Researcher: The target is MoaD, a molybdopterin synthase subunit from Cytophaga: MKVHVFAALKDVMPAALELNATDIRTIRELKETLLLTYPDAVTLLNACRFSSEKEILPLEKEITDYENIFVIPPSSGG

The starting binder is an antibody Fv: VH: EVQLVQSGAEVKKPGESLRISCKGSGYKFTYDYIEWVRQMPGKGLEWMGDIHPDFRFITYSPSFQGHVTISADKSISTAYLQWSSLKASDTAMYYCARPDSENYVYFAYWGQGTLVTVSS VL: DIVMTQTPLSLPVTPGEPASISCKSSQSLLVLKLGDKYITWYLQKPGQSPQLLIYWVSKRESGVPDRFSGSGSGTDFTLKISRVEAEDVGVYYCQNVFVNPLTFGQGTKLEIK

Folding the sequences together gives this model.
């Protein structure tokens, strides 16, 4: 599963990363993994939404079949 | 096959505007960033910034923020780098690059470069 | 900003001999729990665009000969060429791909003696 981040998140974590999906079944679990892995990103990540190519995904969404997840910041900035 | 084809060389005067382009073809253009890199004559590589064409998120290196504009038109698979007022110090080779979407490698493919010459 | 410092900046090598290029980052690129290392190596041959050689410290890009290898961890990274060939001439760059700005090393110019 490839995770893409944007904007100010790129100052504190890689813009794209590959995560093993065996331990990450939901968006909530993905978010928790990112929070533990990138402590400098905690404030920003807590303000982000998570998306597929098509739609915003709720925390309970099961994502084991997703190839790409996009971490969307609260405002569109450069 | 993935290709990045950049617009042709430019010769400009200080104060003129310019937009150069990077057209992607091959696999799915909209999933990945397009990166811009400057190489001044006889110098090394400098990351300028990037854009995600589908989500339209733009990031600039602090050294380039406010000096250039990065944009894209995803309908024609093209990213742009633009100056409103060129300076002689903008004389350089400009590359676009993109990741390998399958292996998540950021700068896997490079355009051929666009030489921009700014002189009086 | 992460500063990438390459040594040497100029590397004359006799064909068939080994070459080694060091790249040192101003901060650790090691990602705990994931084990990922966010450094990439490129070759820019004379008159050409840069081309990807090594990603994630040690993984060769498709089509890159076995004589190229990468290693390192934390802040210290190395690109090695076991037997330099004439087509290996050019400038080698390392790059931080961990966090913005995605800084390059100064480059190492490899030349045949």
């Amino acid at each position: 599963m490839k995770v893409h981040v944007f904007a100010a998140l790129k100052d504190v974590m890689p813009a794209a990363l590959e995560l093993n999906a065996t331990d990450i079944r939901t968006i909530r679990e993905l978010k928790e993994t990112l929070l533990l892995t990138y402590p400098d990103a905690v404030t920003l990540l807590n303000a982000c939404r998570f998306s597929s190519e098509k739609e915003i995904l709720p925390l309970e969404k099961e994502i084991t079949d997703y190839e790409n997840i996009f971490v969307i910041p609260p405002s569109s900035g450069g | 096959e993935v290709q990045l084809v950049q617009s042709g060389a430019e010769v400009k005067k200080p104060g003129e505007s310019l937009r150069i382009s990077c057209k992607g073809s091959g696999y799915k253009f909209t999933y990945d960033y397009i990166e811009w890199v400057r190489q001044m004559p006889g110098k090394g590589l400098e990351w300028m910034g990037d854009i995600h064409p589908d989500f339209r998120f733009i990031t600039y290196s602090p050294s380039f923020q406010g000096h250039v504009t990065i944009s894209a038109d995803k309908s024609i698979s093209t990213a742009y780098l633009q100056w409103s007022s060129l300076k002689a110090s903008d004389t350089a080779m400009y590359y676009c690059a993109r990741p390998d979407s399958e292996n998540y490698v950021y700068f896997a493919y490079w355009g051929q470069g666009t030489l921009v010459t700014v002189s009086s | 900003d992460i500063v990438m410092t390459q040594t040497p900046l100029s590397l004359p090598v006799t064909p068939g001999e080994p070459a080694s290029i060091s790249c040192k980052s101003s901060q650790s690129l090691l990602v705990l729990k994931l084990g990922d290392k966010y450094i990439t190596w490129y070759l820019q041959k004379p008159g050409q665009s840069p081309q990807l050689l090594i990603y994630w410290v040690s993984k060769r890009e498709s089509g890159v000969p076995d004589r190229f290898s990468g290693s390192g961890s934390g802040t210290d990274f190395t690109l090695k060429i076991s037997r330099v060939e004439a087509e290996d001439v050019g400038v080698y760059y390392c790059q931080n791909v961990f966090v913005n700005p995605l800084t390059f090393g100064q480059g190492t110019k490899l030349e045949i003696k």

How does it sit, numbering the heavy chain (HC) and light chain (LC) each sequentially?

Modeller: Every structure and outcome here comes from comparing computed predictions, with nothing measured. In CDR-H2, HC His52, Phe55 and Phe57 gather around target Phe6. Target Lys10 forms a salt bridge with HC Asp50 and hydrogen bonds with HC Thr59 and the LC Asn100 backbone. LC Tyr38 and Phe98 rest against target Pro14.

Researcher: What does the first step, HC Y31F/F57E/I58P, do?

Modeller: It ranks lower than the start, our incumbent. HC Phe57 originally lies against target Phe6, Ile72, Pro73 and Ser76. Glutamate may suit that largely nonpolar patch poorly, and proline may distort the loop, but the variant cannot be placed reliably.

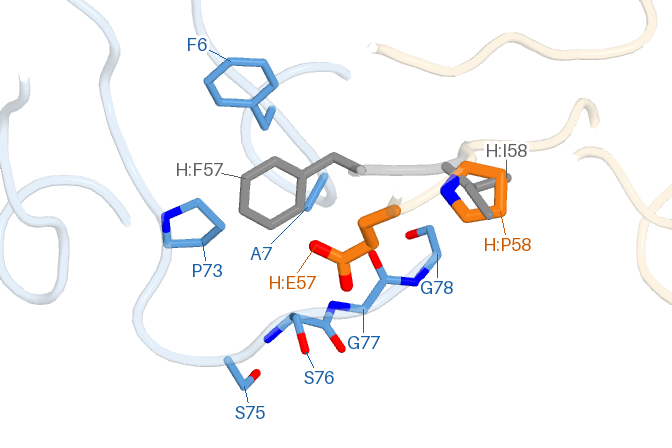
HC F57E/I58P is overlaid on the earlier pose near target Phe6, Pro73 and Gly77, with old side chains gray, new ones orange and target residues blue. Here and below, any dashes link polar atoms that lie close in one sampled model; the description keeps to bonds found in a majority of the models.

Researcher: And HC F57V with LC F98L/N100E?

Modeller: A predicted loss. The rings touching target Phe6 and Pro14 both give way to smaller aliphatic side chains. Reduced packing is plausible, though the new contacts are uncertain.

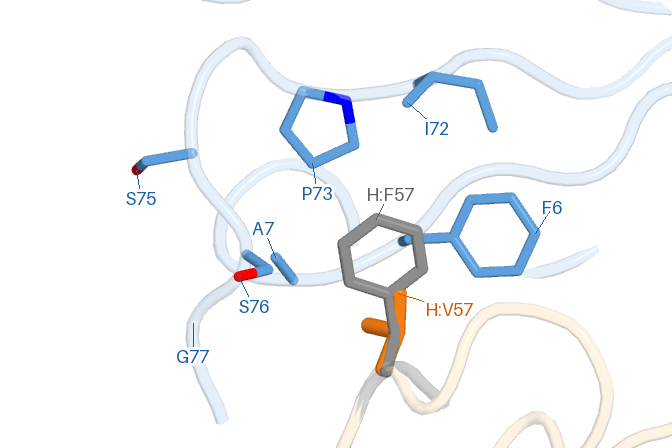
HC F57V is laid onto the earlier pose beside target Phe6, Ile72 and Pro73.

Researcher: How about HC Y31V/D32E/F57Y?

Modeller: That ranks worse. In CDR-H1, valine removes the ring lying against target Glu53, while HC Tyr57 adds a hydroxyl to a ring that meets target Phe6. Without a dependable pose, I cannot single out a cause.

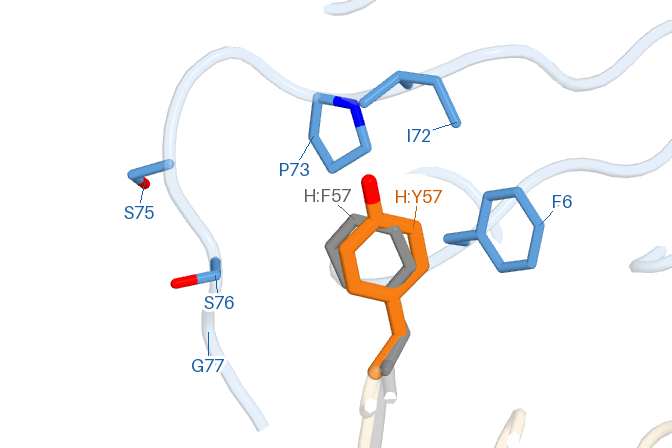
HC F57Y is superimposed on the earlier pose near target Phe6 and Pro73.

Researcher: What follows from HC Y31F with LC K37N/V99H?

Modeller: The design ranks lower. LC Lys37 has no lasting target contact, but LC Val99 in CDR-L3 touches target Asp11, Val12 and Met13. A bulkier, more polar histidine might fit there awkwardly; its placement is unresolved.

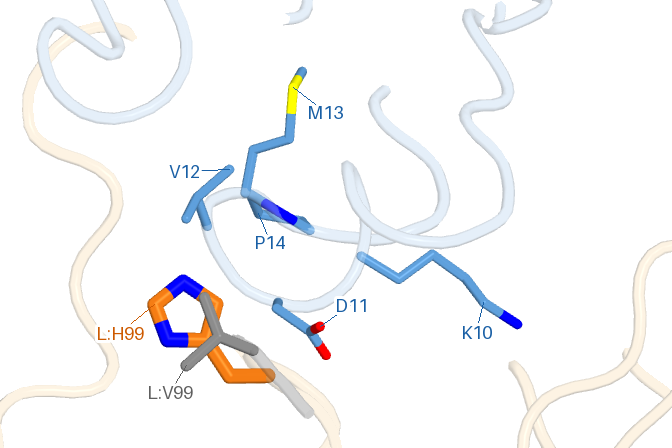
LC V99H appears beside target Asp11, Val12 and Met13.

Researcher: And HC Y31H/D32Q with LC F98V?

Modeller: This is a predicted loss, with no trustworthy geometry. HC Asp32 only grazes target His4, so altering the rings against target Glu53 and Pro14 may matter more.

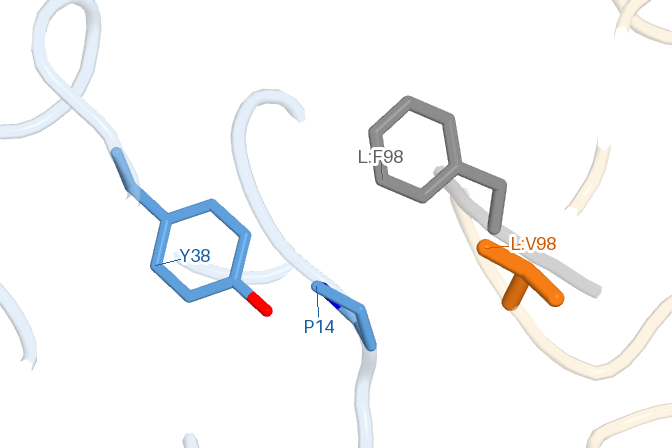
LC F98V is shown with target Pro14 and Tyr38.

Researcher: What about HC F55H/I58V with LC Y38R?

Modeller: It ranks worse. HC Phe55 covers target Phe6, Phe70 and Ile72, a hydrophobic patch that histidine probably suits less well. Arginine also puts a charge where LC Tyr38 meets target Pro14. The resulting arrangement is unclear.

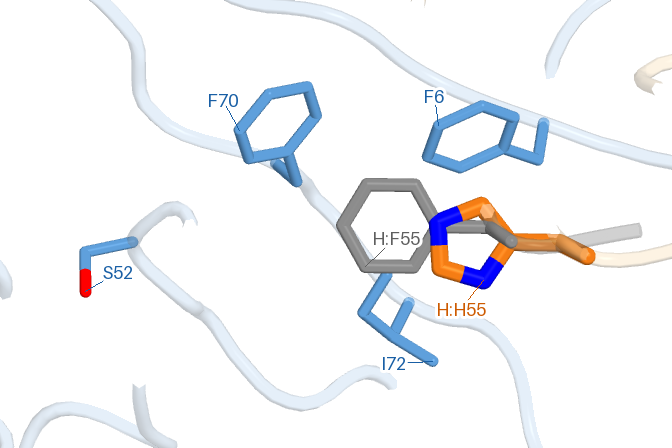
HC F55H faces target Phe6, Phe70 and Ile72.

Researcher: How does HC D50E/I58L with LC F98G fare?

Modeller: Lower than the incumbent. Lengthening HC Asp50 could disturb its salt bridge to target Lys10, and glycine leaves no side chain to meet target Pro14. No settled pose confirms either idea.

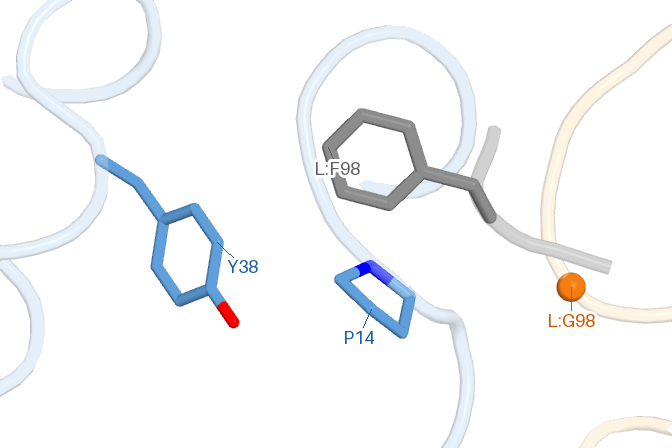
LC F98G is drawn with target Pro14 and Tyr38.

Researcher: And HC F57Y with LC Y38W/N100D?

Modeller: It ranks worse. The original residues touch target Phe6, Pro14 and Lys10 respectively. Aspartate near lysine sounds attractive, but LC Asn100 makes its hydrogen bond through the backbone, which needs no charge. The new contacts are too uncertain to explain the loss.

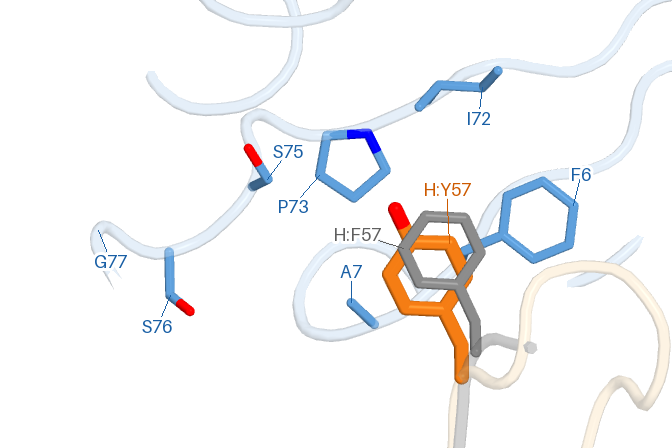
HC F57Y appears near target Phe6, Ile72 and Pro73.

Researcher: What does HC F57D with LC F98A/V99R do?

Modeller: It ranks about level, so the start remains the incumbent. HC Asp57 still touches target Phe6, and trades its other packing for a hydrogen bond to the target Ala7 backbone and a salt bridge with Lys10. LC Ala98 scarcely reaches target Pro14, and LC Arg99 keeps target Asp11 and Val12 but loses Met13. The polar gains may offset the lost packing.

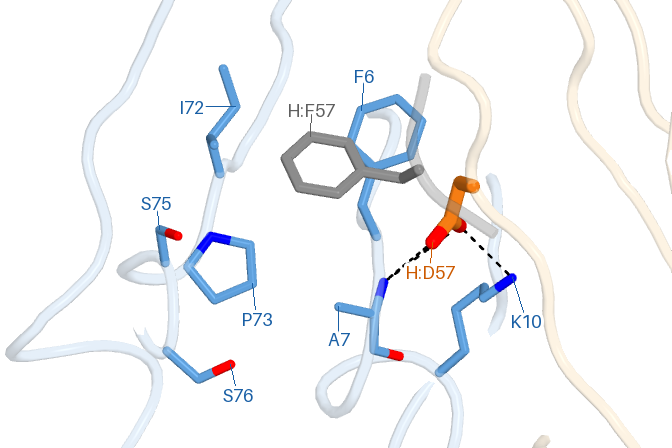
HC F57D is shown among target Phe6, Ala7 and Lys10.

Researcher: And HC V105N with LC V31D/K33L?

Modeller: A large predicted gain, making this the incumbent. In CDR-H3, HC Val105 has no steady partner, whereas asparagine hydrogen bonds to the target Ala16 backbone, as HC Tyr106 gives up its own bond there. In CDR-L1, LC Asp31 keeps the packing against target Tyr38 and adds a hydrogen bond to it. LC Lys33 only brushes target Leu36, but leucine settles against target Leu19 and Thr37, a plausible home for a nonpolar side chain. Each change adds contact, so none can take the credit alone.

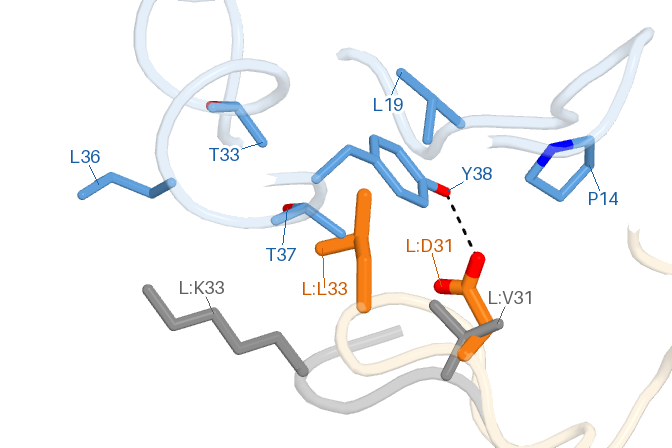
LC V31D/K33L is shown with target Leu19, Thr37 and Tyr38.

Researcher: From there, what about HC Y104T/N105P with LC V99H?

Modeller: That ranks far lower. Threonine removes the ring against target Lys2 and Ala16, proline cannot donate a hydrogen bond to the Ala16 backbone, and histidine replaces the valine beside target Val12. Any could contribute, but the pose is indeterminate.

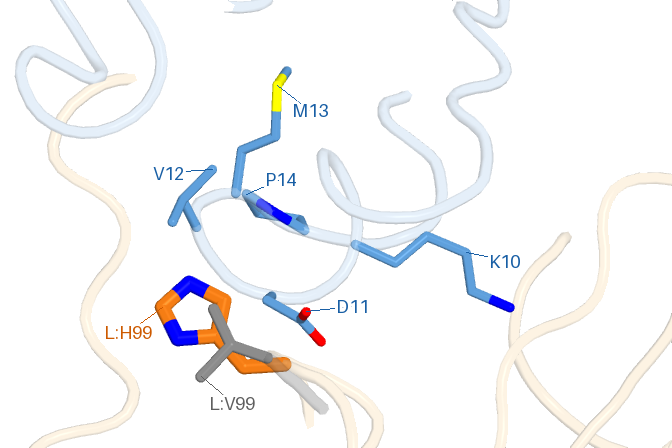
LC V99H is drawn beside target Lys10 through Pro14.

Researcher: And HC F57I with LC D31M/L34W?

Modeller: A large predicted loss. Methionine cannot reproduce aspartate's hydrogen bond to target Tyr38, tryptophan may crowd the spot where LC Leu34 meets target Leu17, and isoleucine removes a ring from target Phe6. These are inferences, since the variant has no reliable placement.

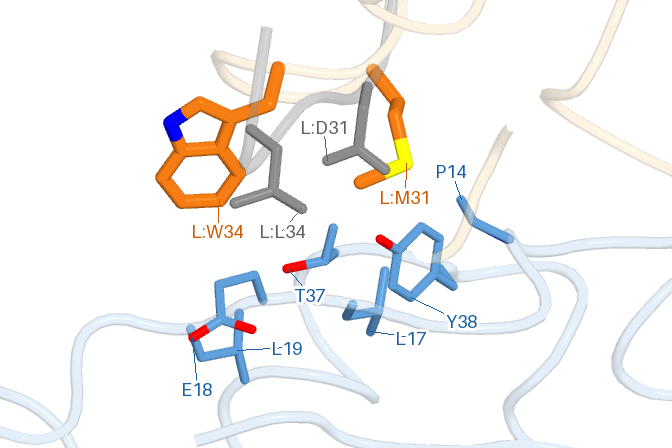
LC D31M/L34W is overlaid on the earlier pose near target Leu17 and Tyr38.

Researcher: How does HC D32R/F55Y/Y104H compare?

Modeller: It ranks worse. HC Tyr55 keeps target Phe6 and Ile72 but loses Phe70, while HC His104 leaves target Lys2 and only skims Ala16. HC position 32 has no steady partner either way. Elsewhere, HC Thr59 loses its hydrogen bond to target Lys10. New bonds from HC Tyr33 to target Ala7 and LC Asn100 to target Asp11 apparently do not compensate.

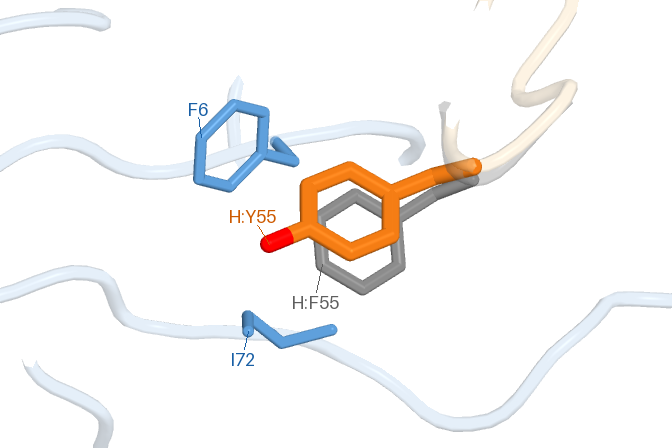
HC F55Y is shown by target Phe6 and Ile72, with the old binder laid onto the new pose.

Researcher: What about LC F98M alone?

Modeller: It ranks lower. Phenylalanine rests on target Pro14, whereas methionine only grazes Met13 and Pro14. A flat aromatic face probably matches the proline ring better than a flexible chain does.

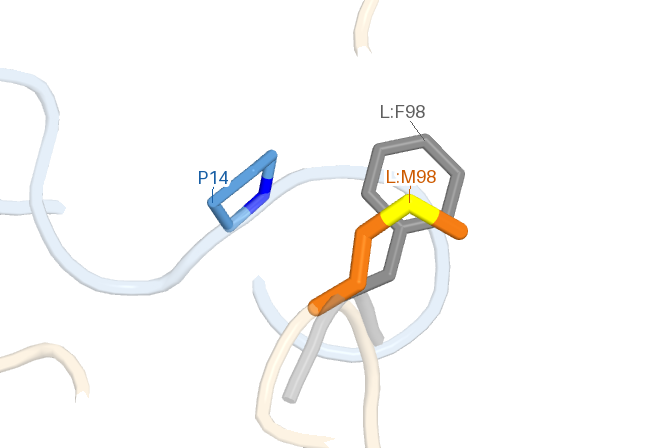
LC F98M appears beside target Pro14.

Researcher: And HC H52F?

Modeller: This ranks higher and becomes the incumbent. Histidine touches target Phe6; phenylalanine keeps that contact and also reaches target His4 and Phe70. The slightly larger, nonpolar ring seems to fill out this aromatic cluster.

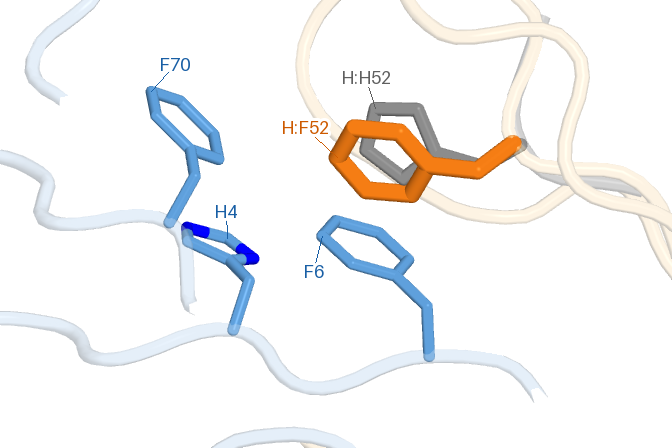
HC H52F is shown with target His4, Phe6 and Phe70.

Researcher: What does LC F98A do on that background?

Modeller: It ranks far worse. Alanine's methyl group hardly reaches target Met13 or Pro14, so the ring's packing on the proline is lost. This suggests that its companion changes were compensating in the earlier, level step, although the background differs.

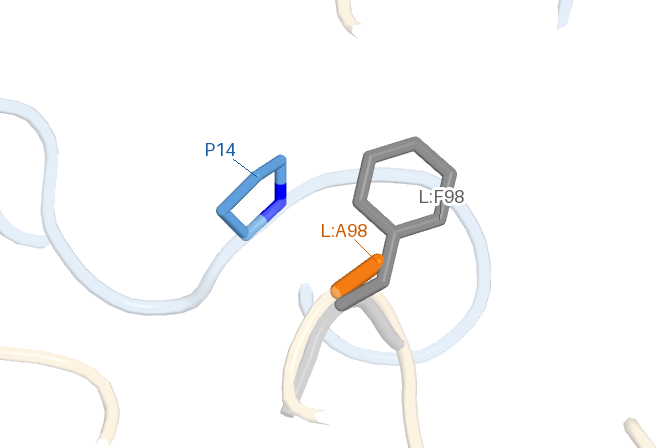
LC F98A is drawn next to target Pro14.

Researcher: And HC F57W?

Modeller: A predicted loss. Tryptophan retains phenylalanine's contacts with target Phe6 and Pro73 and adds Ala7, so the contacts do not explain the result.

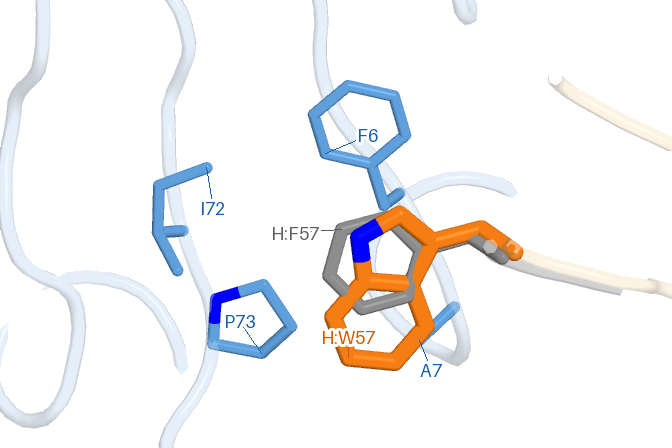
HC F57W lies near target Phe6, Ala7 and Pro73.

Researcher: What about HC Y31F alone?

Modeller: The ranking is essentially unchanged, and the incumbent stays. Either ring lies against target Glu53 and Phe70, suggesting that the hydroxyl matters little. The salt bridge between HC Asp32 and target Lys2 disappears without an evident net cost.

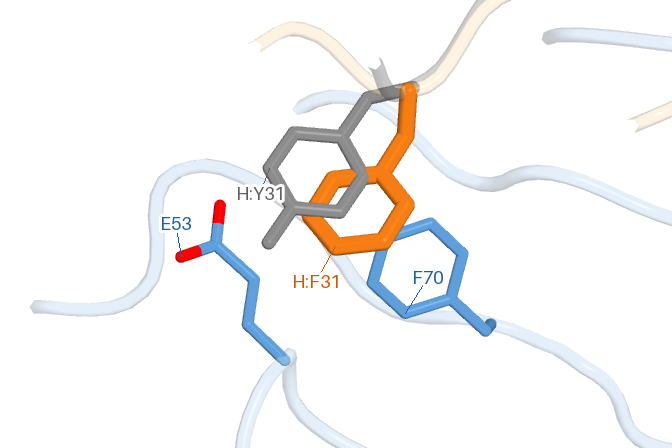
HC Y31F is shown with target Glu53 and Phe70.

Researcher: Which design ranks best overall?

Modeller: The one carrying HC H52F/V105N and LC V31D/K33L. It ranks far higher than the start, with moderate confidence in its predicted interface: VH: EVQLVQSGAEVKKPGESLRISCKGSGYKFTYDYIEWVRQMPGKGLEWMGDIFPDFRFITYSPSFQGHVTISADKSISTAYLQWSSLKASDTAMYYCARPDSENYNYFAYWGQGTLVTVSS VL: DIVMTQTPLSLPVTPGEPASISCKSSQSLLDLLLGDKYITWYLQKPGQSPQLLIYWVSKRESGVPDRFSGSGSGTDFTLKISRVEAEDVGVYYCQNVFVNPLTFGQGTKLEIK

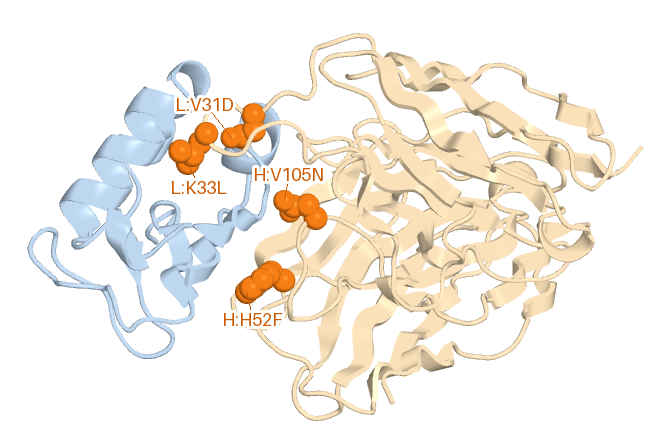
The whole final complex shows the target in pale blue, the binder in pale orange and side chains that differ from the start as orange spheres.

Researcher: So what does this target want from a binder?

Modeller: The predictions favor phenylalanines at HC 52, 55 and 57 around target Phe6 and its hydrophobic neighbours, and another at LC 98 against target Pro14. Single changes support HC Phe52 and LC Phe98 most directly. The favored design keeps HC Asp50, HC Thr59 and LC Asn100 as polar partners for target Lys10, along with HC Tyr104 and LC Val99 for packing. As a group, HC Asn105 and LC Asp31 for hydrogen bonding and LC Leu33 for nonpolar contact bring a large predicted gain.

HC 31 accepts tyrosine or phenylalanine, and aspartate at HC 57 is tolerated in one combination. The predictions argue against methionine or alanine at LC 98 and tryptophan at HC 57. Less certainly, because those changes come in groups, they also disfavor more polar rings at HC 55, smaller residues at HC 104 and histidine at LC 99.